# Antibody recognition of a DUF4440 domain-containing protein

The target is a DUF4440 domain-containing protein from Aspergillaceae: MPSMHDRIREDLIIKERALWTALTSADPGPAIEKLSHQEVNMIFPQTPILTLEGENKIQDAVKPPFHRFDTYSLDEVRVIIIDLMAGTVTYRVTATRGNKTYRANGSTTWQQASDGEWRIICHQETLV

The starting binder is an antibody Fv: VH: EVTLKESGPALVKPTQTLTLTCTFSGFSPGTGIGDAGWIRQPPGKALEWLALINEEDKTYYNPSLKNRLTISKDTSKNQVVLTMTNMDPVDTATYYCARATLFGYDVWGQGTMVTVSS VL: DIQMTQSPSSLSASVGDRVTITCLASEDIEGDLAWYQQKPGKAPKLLIYFADRLESGVPSRFSGSGSGTDYTLTISSLQPEDFATYYCQQGYGTTITFGGGTKVEIK

This is the structural model for those sequences.
Amino acid sequence: MPSMHDRIREDLIIKERALWTALTSADPGPAIEKLSHQEVNMIFPQTPILTLEGENKIQDAVKPPFHRFDTYSLDEVRVIIIDLMAGTVTYRVTATRGNKTYRANGSTTWQQASDGEWRIICHQETLV
Amino acid sequence: EVTLKESGPALVKPTQTLTLTCTFSGFSPGTGIGDAGWIRQPPGKALEWLALINEEDKTYYNPSLKNRLTISKDTSKNQVVLTMTNMDPVDTATYYCARATLFGYDVWGQGTMVTVSS
Amino acid sequence: DIQMTQSPSSLSASVGDRVTITCLASEDIEGDLAWYQQKPGKAPKLLIYFADRLESGVPSRFSGSGSGTDYTLTISSLQPEDFATYYCQQGYGTTITFGGGTKVEIK
């Protein structure tokens, strides 16, 4: 029988894939907003720190030409369990758009909210 | 710091096949070539894109030249190779290799001049 | 295949001048446009990507703008080291095309 930690690991990997699947959709903004805590910070390569509100919005950054992709693949996926309500997922991502390849190391910290849903607190990608 | 260097013949006779090699060096440990392309420039003229090979070894070619071009990658030697058949004097140019990223061609070799003449 | 029409083909300007170079794409490229600088005898150098984002180490006097099919490179105050040929390049399609180049010469 899987441990509680094994279930958290599985759930967070599924959530991380949901984020990257949203980044391959025609309009990632609504899906990413739904996955996110209202105070989320996202840091993509060569952008300011992005939030859902304010001057530098996540919703604008995930539109073409930047940070929306045709395909993705996650490798070396690891979950660091902080507690029963929080964990960090780390991985290497390879994504494509047209004939271009994007490669980065990613990390996402997830928190389980009172409604039982896991939401992104912080997300960062570093070019490799 | 990643650097690229082109190598190949400086002189080719008409109808011969040109083979150019781009050698990548200066990688961080555990990284590789990534996406790479070839661009040429005839003396005094504009840049002309030739080919690209991506991380998954998928190839893309300039449509006007695609039947003459082959791009390949040898990851064991950190090399990208361009072959161009049936060379003609109009193909005289400087040939560059360059690294491609989502953000454009960010690292270029110094270029190699190829002259096609009898 | 996406064609890039760059204008002017050449221009003359003085140090301190504001210089504007235009690229027109034959179809909407959704802002996926790069600008390169090339000095004689040298390889091109990436200046701007995604239409308006400066590559690391590029002076702030360079700026890019545009959307859809119309794109512009601006040098706000031309310096002696800016005399070069400039190329735009679309990255939207599966094939890559460059503009014809704009030679910026000292007046």

Binder residues carry H: or L: for the heavy or light chain, and target residues have no prefix. Numbering is sequential along each chain. All structures and binding outcomes are predictions, with no experimental measurements behind them.

The site combines strand residues R97, K100, T101, Y102, R103 and L127 with the turn at G98 and N99 and two loop segments, P45 to T47 and P64 to F69.

## Round 1: H:D35N

In CDR-H1, H:D35 hydrogen-bonds to the backbone and side chain of T101. The H:D35N variant is predicted to be about as good a binder as the parent sequence, which is retained.

Asparagine keeps the backbone bond and rests against K100, while the bond to the T101 side chain and the salt bridge from L:D32 to K100 disappear. A charge at H:35 seems dispensable in this setting.

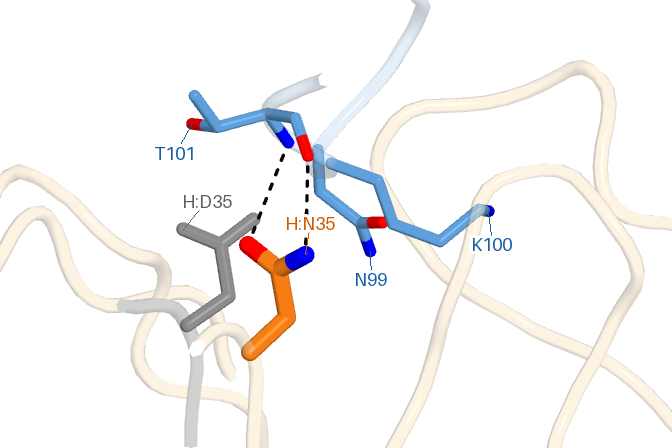
H:D35N beside N99, K100 and T101, with the old side chain gray, the new one orange and target residues blue. Dashes in these pictures mark polar contacts in a single prediction; some don't hold up in repeat predictions, and the text doesn't count them.

## Round 2: L:D32Q

L:D32, in CDR-L1, forms salt bridges with R97 and K100. In the model, the L:D32Q variant performs far worse than the parent sequence and is set aside.

No reliable bound structure emerges. Glutamine is longer and neutral, so lost charge pairing is a likely cause.

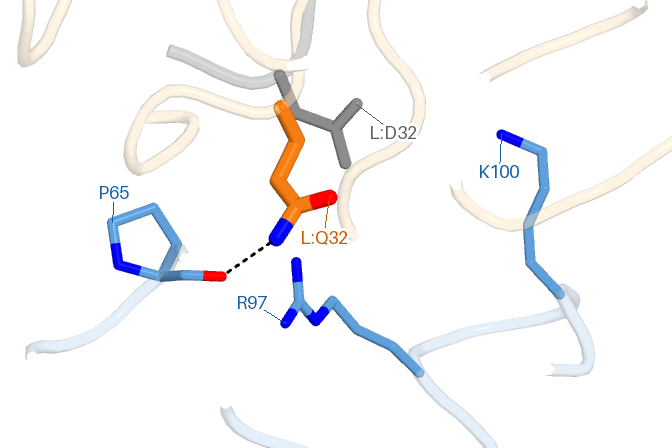
L:D32Q with P65, R97 and K100.

## Round 3: L:F50V

The ring of L:F50, in CDR-L2, lies against P65 and F66. Our model estimates that L:F50V diminishes binding, so phenylalanine stays.

The variant cannot be placed with confidence. Proline and phenylalanine both pack well against aromatic faces, which a short, branched valine probably cannot replace.

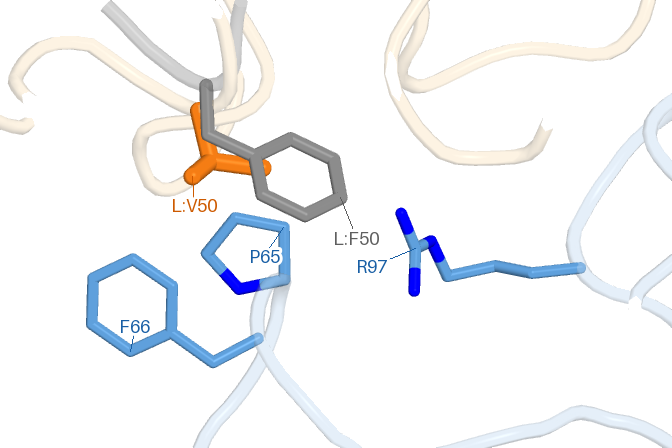
L:F50V with P65, F66 and R97.

## Round 4: L:D32Y

This mutation puts tyrosine in place of the aspartate that pairs with R97 and K100. For this binder, L:D32Y is predicted to hinder binding severely, and it is dropped.

The new contacts are uncertain. Glutamine and tyrosine differ in shape but both lack a negative charge, suggesting that the carboxylate matters here.

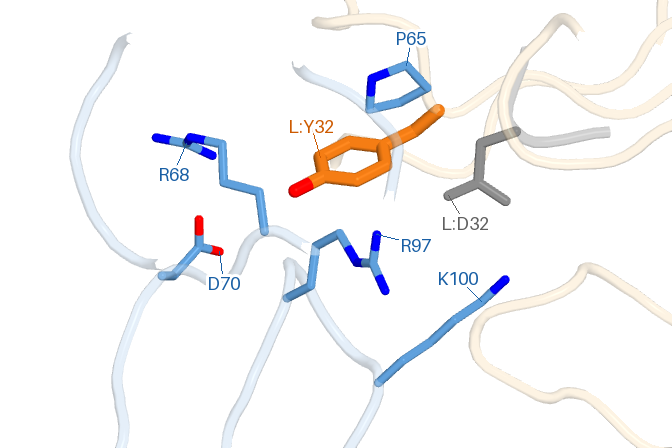
L:D32Y with P65, R68, D70, R97 and K100.

## Round 5: L:G91Y

In CDR-L3, the backbone of L:G91 hydrogen-bonds to K100. Between L:G91Y and the parent sequence, a large predicted advantage goes to the parent, which is kept.

The model finds no convincing arrangement for the complex. A bulky ring may crowd the space near K100 or distort the loop.

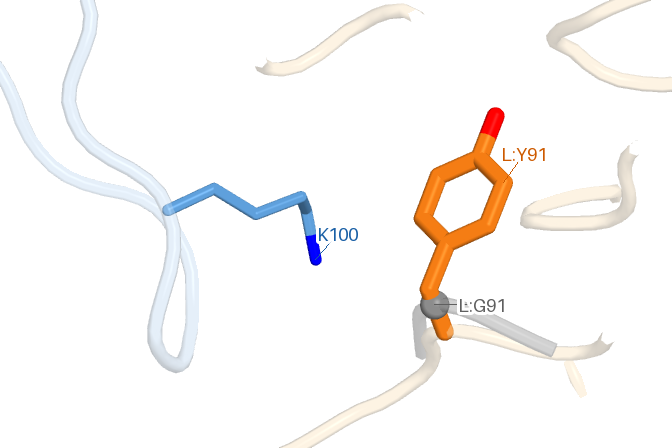
L:G91Y with K100.

## Round 6: H:N54H

H:N54, in CDR-H2, only grazes N99 and T101. The H:N54H variant is predicted to be a better binder than the parent sequence and takes its place.

Histidine hydrogen-bonds to the N99 backbone and to T101. Nearby, H:D35 trades its bond to the T101 backbone for a salt bridge with R103, and H:E55 loses its packing against R103. The imidazole, able to donate and accept hydrogen bonds, probably reaches partners that asparagine could not.

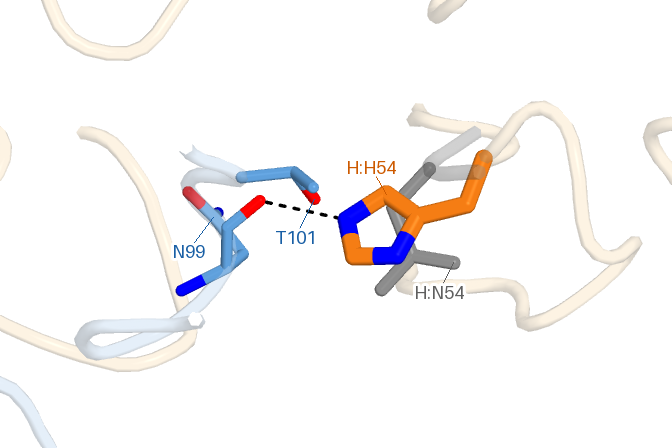
H:N54H with N99 and T101.

## Round 7: H:L102V

In the current parent, H:L102 of CDR-H3 nestles against F69, K100 and Y102, and its backbone hydrogen-bonds to K100. The H:L102V variant is expected to perform worse than the parent sequence and is not carried forward.

Valine preserves the contacts with K100 and Y102 but falls short of F69. L:T94 also leaves G98, although H:H54 and H:E55 gain packing. The shorter side chain probably underfills this aromatic patch.

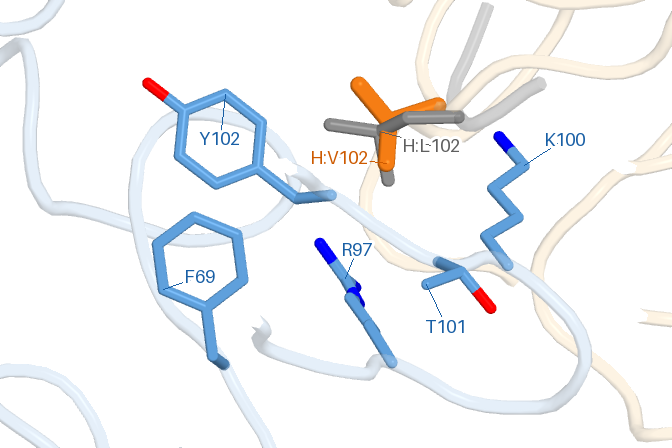
H:L102V with F69, R97, K100, T101 and Y102.

## Round 8: H:Y60D

H:Y60, in CDR-H2, leans on N99. By the model's estimate, H:Y60D diminishes binding, and tyrosine is retained.

Aspartate scarcely reaches N99. H:H54 now packs against that residue but loses its hydrogen bond to the backbone, and L:T94 parts from G98. The tyrosine ring plausibly both covers the turn and helps align its other partners.

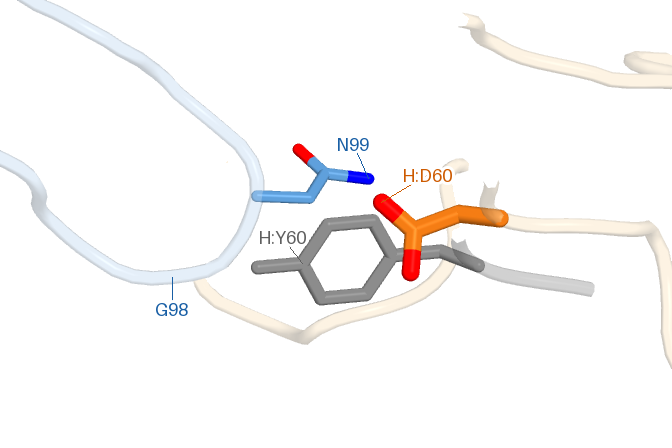
H:Y60D with G98 and N99.

## Round 9: H:L52N

H:L52, also in CDR-H2, sits against N99. For this binder, H:L52N is predicted to hinder binding, so the parent sequence stands.

Asparagine makes only glancing contact with N99, and a new backbone hydrogen bond between L:G93 and N99 apparently does not compensate. Although N99 is polar, it seems to benefit from a snug nonpolar neighbor.

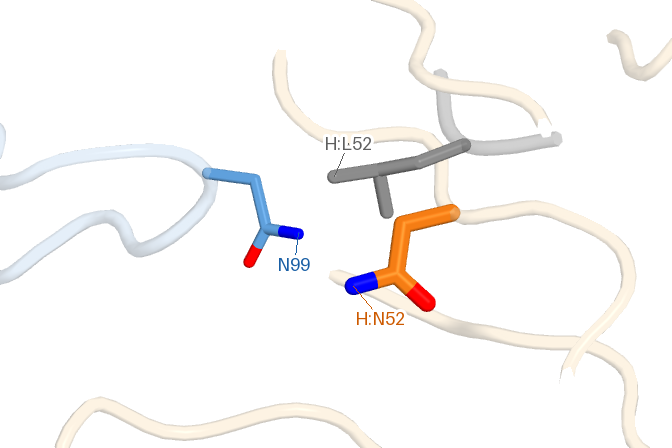
H:L52N with N99.

## Round 10: L:F50R

Arginine replaces the ring that meets P65 and F66. The computed comparison of L:F50R with the parent sequence strongly favors the parent, and the mutation is discarded.

There is no dependable structure to inspect. Like valine, arginine removes the aromatic ring, and its positive charge may also be repelled by R97 and K100.

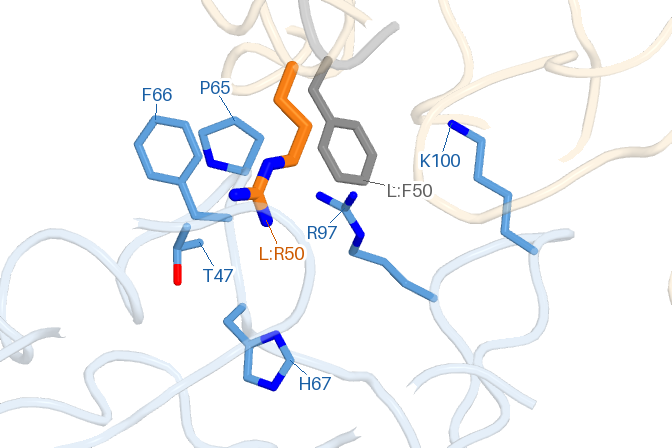
L:F50R with T47, P65, F66, H67, R97 and K100.

## Round 11: H:L102Y

Tyrosine replaces the leucine that touches F69, K100 and Y102. The H:L102Y variant is predicted to be a far better binder and becomes the parent sequence.

The ring keeps those packing partners, adds R97 and T101, and hydrogen-bonds to the F66 backbone, though the backbone bond to K100 is gone. The gain probably comes from filling the space between the target's strand and loop while anchoring a hydroxyl at the far end.

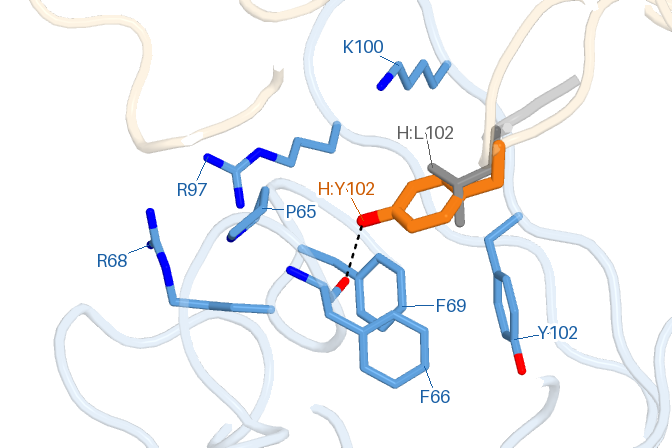
H:L102Y with P65, F66, R68, F69, R97, K100 and Y102.

## Round 12: L:G91D

In this parent, L:G91 only brushes N99 and K100. In the model, the L:G91D variant performs better than the parent sequence and is carried forward.

The aspartate packs against K100 and forms a salt bridge with it, while its backbone hydrogen-bonds to N99 and K100. A compact acid seems to fit where tyrosine does not, joining L:D32 around the lysine's positive charge.

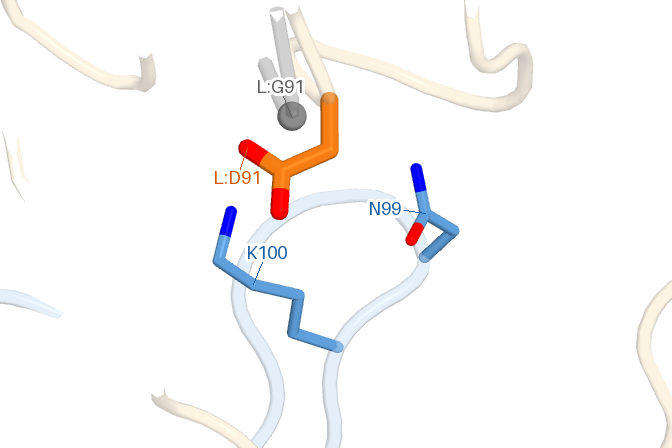
L:G91D with N99 and K100.

## Round 13: L:F50W

This mutation enlarges the aromatic side chain facing P65 and F66. Our model estimates that L:F50W weakens binding, and it is not adopted.

Tryptophan touches the same residues, but H:F103 loses contact with F66. The larger ring may disturb the packing that the two chains share there, so size appears to matter along with aromatic character.

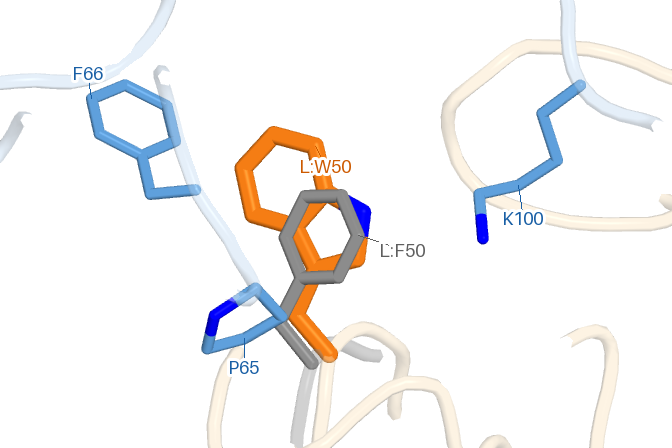
L:F50W with P65, F66 and K100.

## Round 14: L:R53W

L:R53, in CDR-L2, rests on F66. For this binder, L:R53W is predicted to help binding, and it joins the parent sequence.

Tryptophan retains F66 and extends to Q46 and T47, while H:Y102 shifts some packing from R97 to F66. The broad indole probably helps by spanning two target loops. Removing a positive charge near a basic site may also contribute.

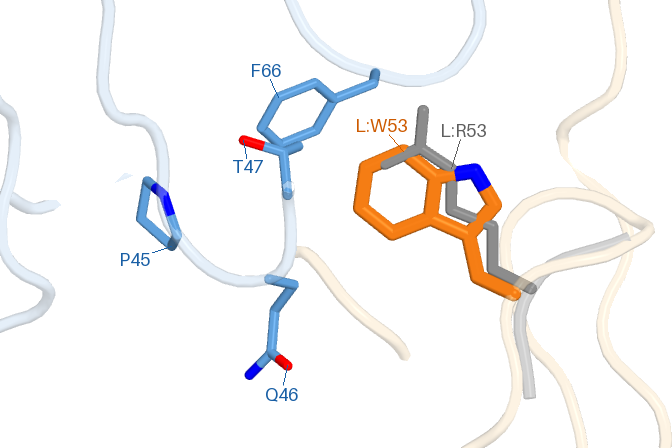
L:R53W with P45, Q46, T47 and F66.

## Round 15: H:Y102N

H:Y102 contacts F66, F69, K100, T101 and Y102, and hydrogen-bonds to R97 and the F66 backbone. Set against H:Y102N, the parent sequence holds a large predicted advantage and is kept.

Asparagine touches only the target's Y102, and L:D91 loses its backbone bond to K100. A small polar group apparently cannot supply the ring's reach or surface.

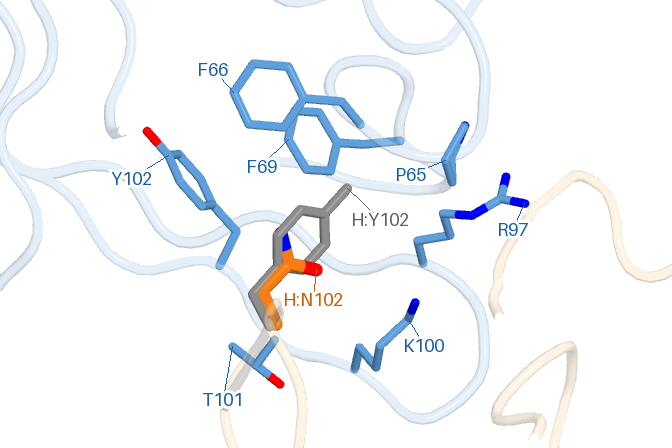
H:Y102N with P65, F66, F69, R97, K100, T101 and Y102.

## The resulting design

The best design carries H:N54H/H:L102Y/L:R53W/L:G91D and is predicted to bind far better than the start.

Its sequence is: VH: EVTLKESGPALVKPTQTLTLTCTFSGFSPGTGIGDAGWIRQPPGKALEWLALIHEEDKTYYNPSLKNRLTISKDTSKNQVVLTMTNMDPVDTATYYCARATYFGYDVWGQGTMVTVSS VL: DIQMTQSPSSLSASVGDRVTITCLASEDIEGDLAWYQQKPGKAPKLLIYFADWLESGVPSRFSGSGSGTDYTLTISSLQPEDFATYYCQQDYGTTITFGGGTKVEIK

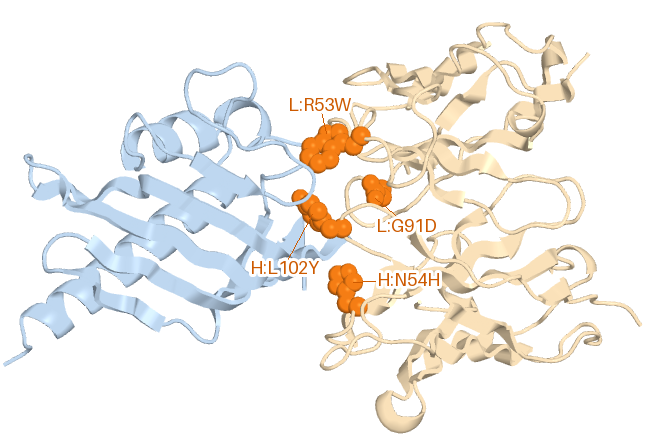
The whole final complex, with the target pale blue, the binder pale orange and side chains that differ from the start as orange spheres.

## What the target wants

The predictions favor tyrosine at H:102, bridging the F66 loop and the strand around K100. They also favor aromatic cover for the target's loops, with phenylalanine at L:50 against P65 and F66, and tryptophan at L:53 reaching Q46 and T47.

Basic target residues are best met by acids. In the model, aspartate at L:32 pairs with R97 and K100, and aspartate at L:91 with K100. H:D35, H:E55 and H:E56 surround R103, though the value of those salt bridges is not tested separately. Around N99, the preferred combination is a hydrogen-bonding histidine at H:54 with packing from leucine at H:52 and tyrosine at H:60.

The predictions argue against neutral replacements at L:32, a bulky ring at L:91, small polar residues at H:52 or H:60, and short side chains at H:102. At L:50, the smaller, larger and positively charged alternatives tried are all expected to bind less well than phenylalanine.